Q: What surface does this nanobody have to cover?

A: A mostly helical patch on the bacterial protein RedB, where alanines and larger nonpolar side chains lie alongside arginines and a few loop residues. All structures and binding outcomes here come from computational prediction, not measurement.

Q: The target sequence is: MPIDRVTPRAARGIFVLWLAVVGAGMGALWKYAQTPGPAAKAPDLWPKSSRIARDTRQPTLMLFAHPRCACSRATIGELAILMAHVQQRVAVHVLFYRPSRIDEGWTQTDLWRSAAAIPGVAVDADEDGAEATLFGSTVSGQALLYGADGRLRFNGGMTSARGHSGDNDGRSALTALLMDGASAQAVGTPVFGCSLRDLSAP

The starting nanobody is: QVQLVESGGGLVQPRGSLRLSCAASGFTSPIFYYSWYRQAPGKEREMVSTILVASDSKNYSDSVKGRFTISRDNAKNTVYLHMNSLKPEDTAVYYCNAFTPDENPWGQGTQVTVSS

Modelled complex:
Amino acid sequence: MPIDRVTPRAARGIFVLWLAVVGAGMGALWKYAQTPGPAAKAPDLWPKSSRIARDTRQPTLMLFAHPRCACSRATIGELAILMAHVQQRVAVHVLFYRPSRIDEGWTQTDLWRSAAAIPGVAVDADEDGAEATLFGSTVSGQALLYGADGRLRFNGGMTSARGHSGDNDGRSALTALLMDGASAQAVGTPVFGCSLRDLSAP
Amino acid sequence: QVQLVESGGGLVQPRGSLRLSCAASGFTSPIFYYSWYRQAPGKEREMVSTILVASDSKNYSDSVKGRFTISRDNAKNTVYLHMNSLKPEDTAVYYCNAFTPDENPWGQGTQVTVSS
Repeated sequence: MPIDRVTPRAARGIFVLWLAVVGAGMGALWKYAQTPGPAAKAPDLWPKSSRIARDTRQPTLMLFAHPRCACSRATIGELAILMAHVQQRVAVHVLFYRPSRIDEGWTQTDLWRSAAAIPGVAVDADEDGAEATLFGSTVSGQALLYGADGRLRFNGGMTSARGHSGDNDGRSALTALLMDGASAQAVGTPVFGCSLRDLSAP
Repeated sequence: QVQLVESGGGLVQPRGSLRLSCAASGFTSPIFYYSWYRQAPGKEREMVSTILVASDSKNYSDSVKGRFTISRDNAKNTVYLHMNSLKPEDTAVYYCNAFTPDENPWGQGTQVTVSS
């Protein structure tokens, strides 16, 4: 059987089509890479079933952290910077994931102690991620700010990921909200970090 | 090499005073805060006081409020713990701790002994 030879125009057409498909594919991947990571599906109002008592006189900041993840160190550092400026304007709770079948030493790490050392910060264990589930958080470094009225004001992260999520600065947004007052709608930033429930995290 | 060196510990009588110093050196990252911890024999290490570098905001454990004061000297990269009205229960090894983006090192500790 003769092998059909592609004409120079047909070969050029196939090559041009191939370049267009590759270019479209790379463009789609670029757009997908520029899409912000999933934010917490946090309730618009403070969940009544939370064991954390919301402060009714000032905003409450909830921070969900993995006790053994390097991303938690960066988040705690940004929290220390924030608290240097806003300590008297916010109630802060850092919730460290704790699996119920693992001893306390797994959760009460140097990162736990470092967060607890920050003036104005309360640190708690989150048994099996029960609070994280209520607040819809799955990523270490998730910050949620609720106003004194119980409404969600901020949903995002306070750190730049290693690949940088762009120019968003969640700490700057939180500072502005706490110093200048709330807007009608919640402010959001990308969250980049480890899975909150990762038992194998280093 | 990052280093925290405590000094100023010693033997003191009840109601006496001591000043502990912690000199920081070799840090390439900014220090966000300093903390003093203490560990009495047979007890877990406990936080005593923290000072935030950016604002000098301070925190004290309930057991030392009103008796101890934390302070810093920016020019010397040194943090102090001024301990007044000392009690026998303040007897412990006192540790300096610093927190940076990269690390959270400890000093070697300095012994404080309040005799009865």

Numbering is sequential along each chain, with no antibody scheme. What do the binder swaps K58N in CDR2 and D102L and N104D in CDR3 do?

A: They are expected to reduce affinity. Neither design docks convincingly, so contacts cannot say why. The start remains the template, the best design so far, from which the next mutant is made.

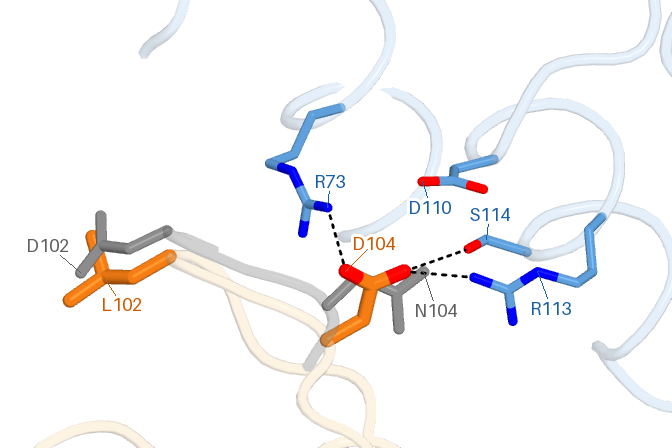
N104D and D102L near target Arg73, Asp110, Arg113 and Ser114, with old side chains gray, new ones orange and target residues blue. Only one of the repeated predictions is pictured each time, with dashes for its possible hydrogen bonds; the text counts only contacts that most of the models share.

Q: And Y33V in CDR1 with F99Y in CDR3?

A: Predicted affinity falls. One position loses its ring and the other gains a hydroxyl, but the binder's placement stays uncertain.

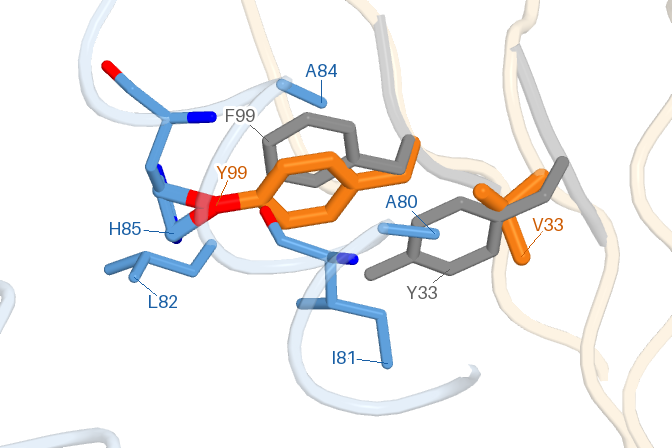
F99Y and Y33V near target Ala80, Ile81 and Ala84, with the old binder overlaid on the new pose.

Q: What about N104S alone?

A: It is predicted to impair binding. Shortening this polar CDR3 side chain yields no dependable interface to interpret.

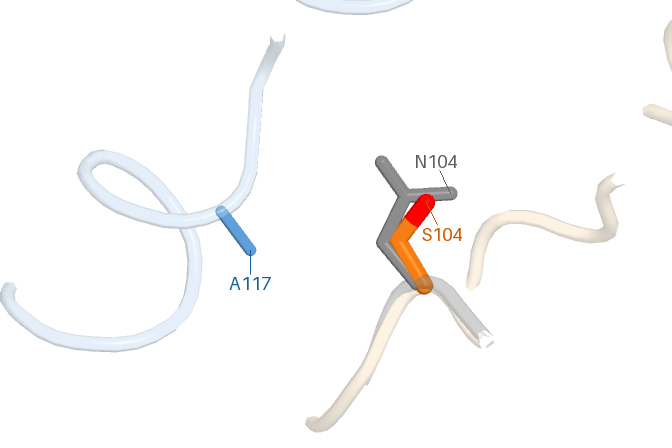
N104S near target Ala117, with the old binder overlaid on the new pose.

Q: L52M and N59E in CDR2, plus F99L?

A: This mutant is expected to reduce affinity. It adds a negative charge and removes a ring, and still finds no definite site.

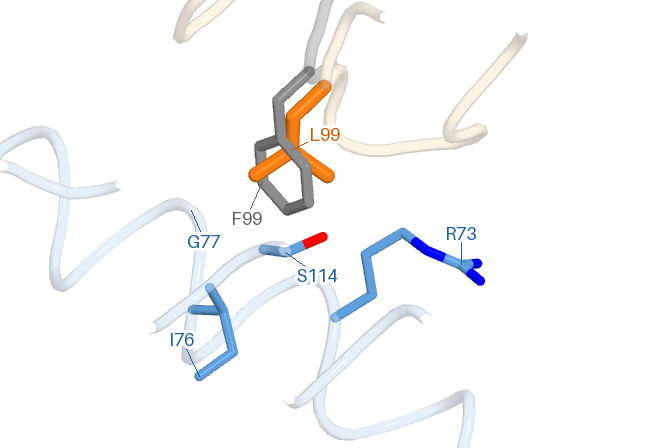
F99L near target Arg73, Ile76, Gly77 and Ser114.

Q: S35G in CDR1 and S55G in CDR2?

A: The pair is predicted to be damaging. Glycines may loosen the backbone, though no reliable complex supports that inference.

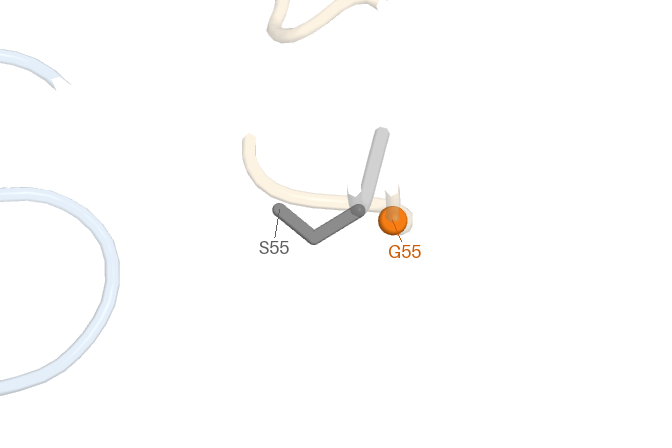
S55G, with the old binder overlaid on the new pose and no target residue close enough to draw.

Q: How about Y34M in CDR1, with E103G and N104S in CDR3?

A: Predicted affinity rises, and this becomes the template. The binder now has a defined pose: its Ser104 hydrogen-bonds to target Arg73, its Gly103 grazes that arginine, and its Met34 makes no lasting target contact. Since N104S alone is unfavorable, any benefit from serine seems to depend on the accompanying swaps.

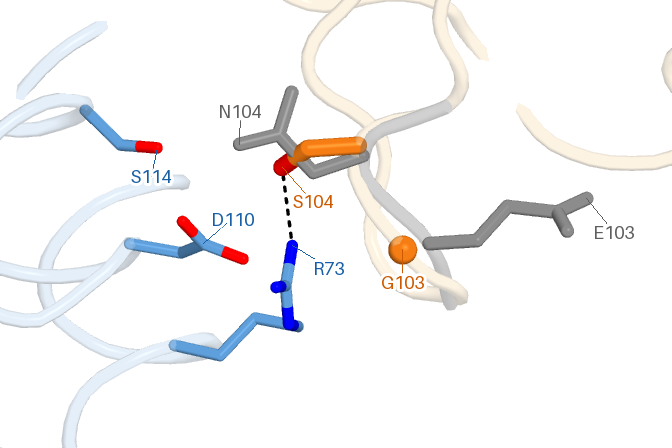
N104S and E103G near target Arg73, Asp110 and Ser114.

Q: What does P101A in CDR3 do?

A: It is expected to enhance affinity greatly, and it joins the template. Alanine, like proline, only brushes target Arg73 and Ser165. The gain appears elsewhere, as binder Tyr37 and Asn97 form hydrogen bonds to target Arg113. Removing proline's backbone constraint may let the loop and its neighbors settle better.

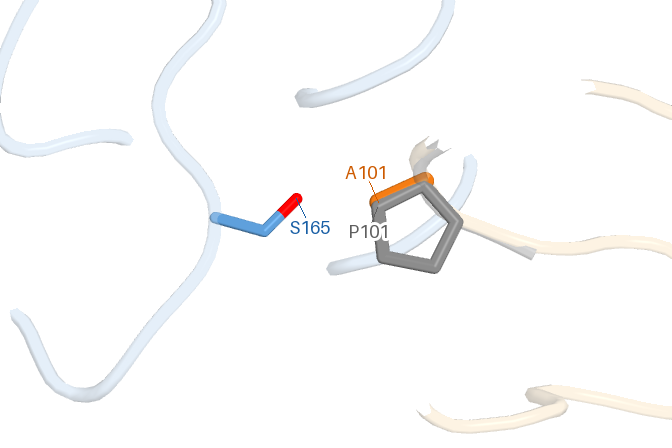
P101A beside target Ser165.

Q: And S104N, restoring the original residue?

A: Predicted affinity falls sharply. Asparagine keeps the hydrogen bond to target Arg73 and also bonds to target Ser114. However, binder Tyr37 and Asn97 lose their bonds to target Arg113, and Tyr37 stops resting against it. In this template, the longer side chain seems to gain a local contact at the expense of the wider fit.

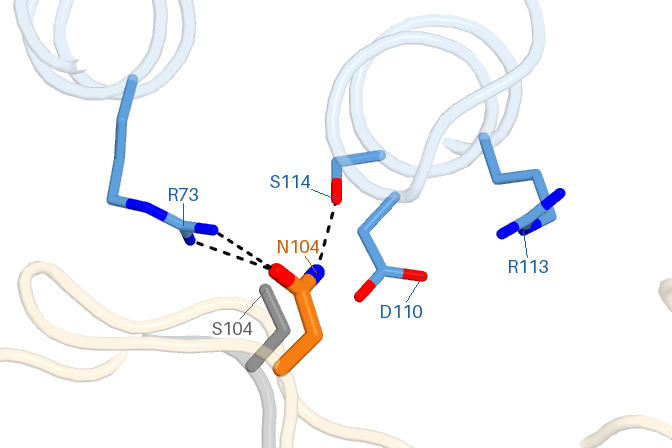
S104N near target Arg73, Asp110, Arg113 and Ser114.

Q: S55Y, F99V and A101D together?

A: They are predicted to be severely damaging, and the defined pose disappears. In the template, binder Ser55 hydrogen-bonds to the backbone of target Ala84, while binder Phe99 lies against target Arg73, Ile76 and Ser114. Crowding at 55, lost packing at 99 or the new charge at 101 could each contribute.

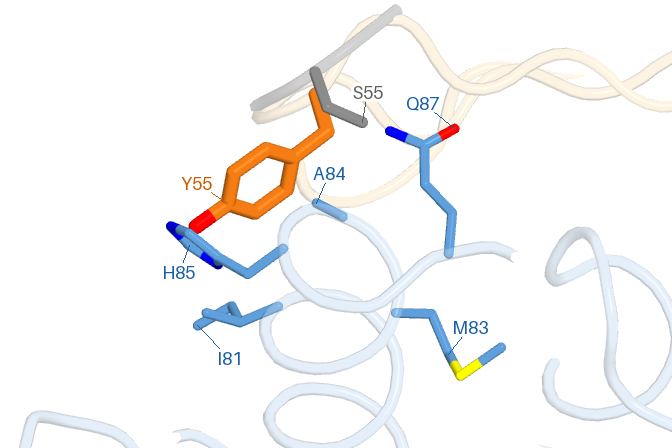
S55Y near target Met83, Ala84 and Gln87, with the mutant overlaid on the template's pose.

Q: What happens with S104Y?

A: It is expected to reduce affinity substantially. The serine's bond to target Arg73 is gone, and tyrosine finds no stable partner. The binder shifts, and its Tyr37 and Asn97 lose their hold on target Arg113. The ring is probably too bulky for the serine's place.

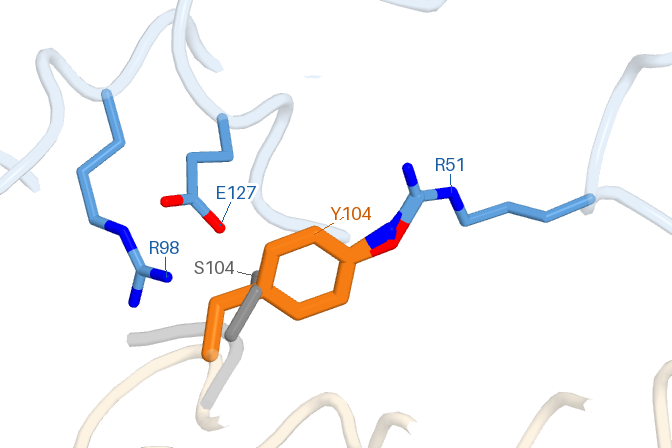
S104Y with target Arg51, Arg98 and Glu127, the old binder overlaid on the new pose.

Q: F32Y in CDR1 and T50R in CDR2, along with S104N?

A: Predicted affinity drops steeply, and the binder can no longer be placed reliably. In the template, binder Phe32 covers target Gly77 and Ile81, a nonpolar spot that may not suit a hydroxyl. Binder Thr50 nestles against target Ala117 and Pro119 and bonds to the Ala117 backbone, a close fit that arginine could disrupt. S104N is already unfavorable alone, so the other swaps' share is unknown.

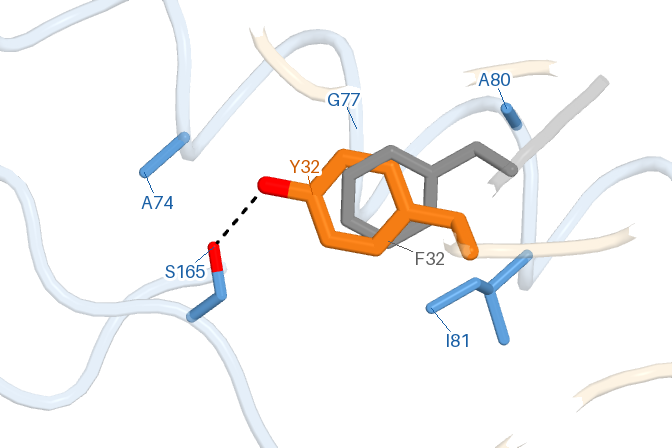
F32Y near target Gly77, Ala80 and Ile81.

Q: And S55R by itself?

A: It is predicted to impair binding severely, leaving no clear pose. Serine sits against target Ala84 and reaches its backbone with a short hydroxyl. A long, charged arginine probably cannot reproduce that geometry, a size argument that also fits the mutant containing S55Y.

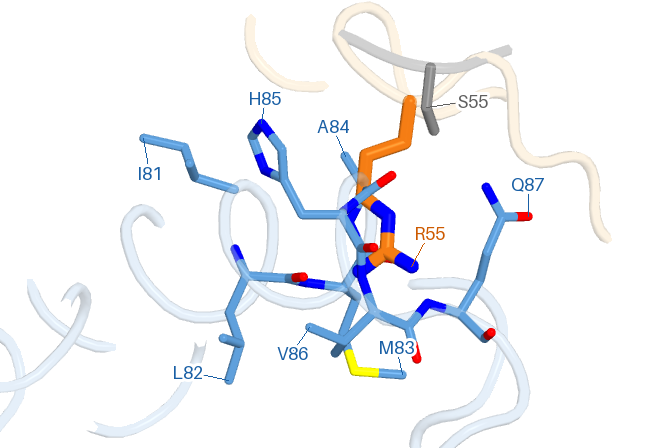
S55R near target Ala84, His85 and Gln87, with the mutant overlaid on the template's pose.

Q: What about Y33F in CDR1 with S57A in CDR2?

A: The pair is predicted to improve binding and is carried forward. Binder Tyr33 bonds to the backbone of target Ser114 and touches target Ser114, Ala117 and Ile118. Phenylalanine gives up that bond and lies against target Ala80, Ser114 and Ile118. At binder position 57, a hydrogen bond to target Gln87 gives way to light contact with target Gln87 and Pro119.

Elsewhere, binder Phe99 reaches target Leu111 and the backbone of binder Thr100 bonds to target Arg73, although binder Tyr37 and Asn97 lose their bonds to target Arg113. Better nonpolar fit may outweigh the lost hydrogen bonds, but neither swap can be credited alone.

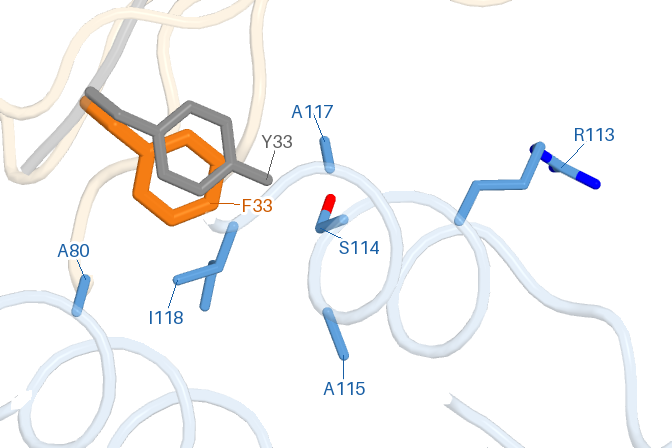
Y33F near target Ala80, Ser114, Ala117 and Ile118.

Q: And F33A with D102Y?

A: This mutant is expected to reduce affinity greatly, and its placement becomes uncertain. Alanine removes the ring that covers target Ala80, Ser114 and Ile118, a plausible cause. Binder Asp102 only skims target Arg73, but replacing its charge with a large ring could matter too.

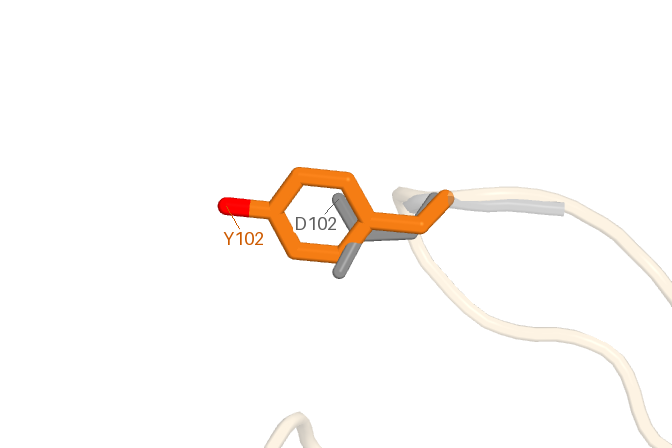
D102Y, with the mutant overlaid on the template's pose and no target residue close enough to draw.

Q: F33Y, A57K and S104N?

A: Predicted affinity falls a long way. Binder Tyr33 regains its earlier contacts, including the bond to the target Ser114 backbone. Binder Lys57 leans on target Ala84 and Gln87, and binder Asn104 bonds to target Arg73 and Ser114. Meanwhile, binder Phe99 trades target Leu111 for Gly77. These contacts do not readily explain so large a loss, though it agrees with the effect of S104N alone.

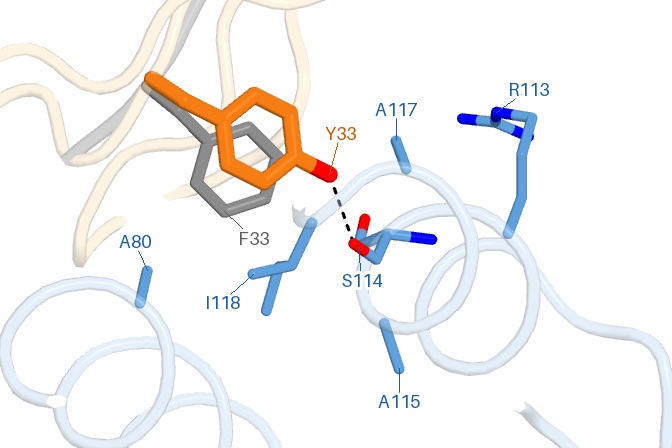
F33Y near target Ala80, Ser114, Ala117 and Ile118.

Q: Which design comes out best overall?

A: The one carrying Y33F, Y34M, S57A, P101A, E103G and N104S. Its predicted affinity is far above that of the start, and its interface is modelled with confidence.

Its sequence is: QVQLVESGGGLVQPRGSLRLSCAASGFTSPIFFMSWYRQAPGKEREMVSTILVASDAKNYSDSVKGRFTISRDNAKNTVYLHMNSLKPEDTAVYYCNAFTADGSPWGQGTQVTVSS

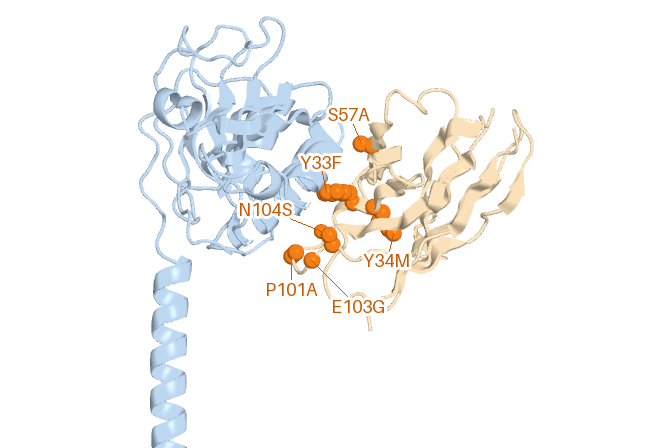
The final complex, with the target pale blue, the binder pale orange and side chains that differ from the start as orange spheres.

Q: So what does this target want from a binder?

A: The predictions favor nonpolar side chains spread over the helical patch. Binder Phe32 covers target Gly77 and Ile81; binder Phe33 covers target Ala80, Ser114 and Ile118; and binder Phe99 covers target Arg73, Ile76, Leu111 and Ser114. Binder Leu52 adds packing against target Met83, Ala84 and Pro119.

They also favor compact polar residues. Binder Thr50 and Asn59 bond to the backbone of target Ala117, and binder Ser55 to that of target Ala84. In CDR3, Ser104 and the Thr100 backbone hold target Arg73, and alanine is preferred to proline at 101.

Once this pose is established, the predictions argue against arginine at binder position 55 and asparagine or tyrosine at 104. Less certainly, since those swaps come in combinations, they disfavor removing the rings at 33 and 99. An extra hydrogen bond is no guarantee of higher predicted affinity, so each swap is best judged by its effect on the whole interface.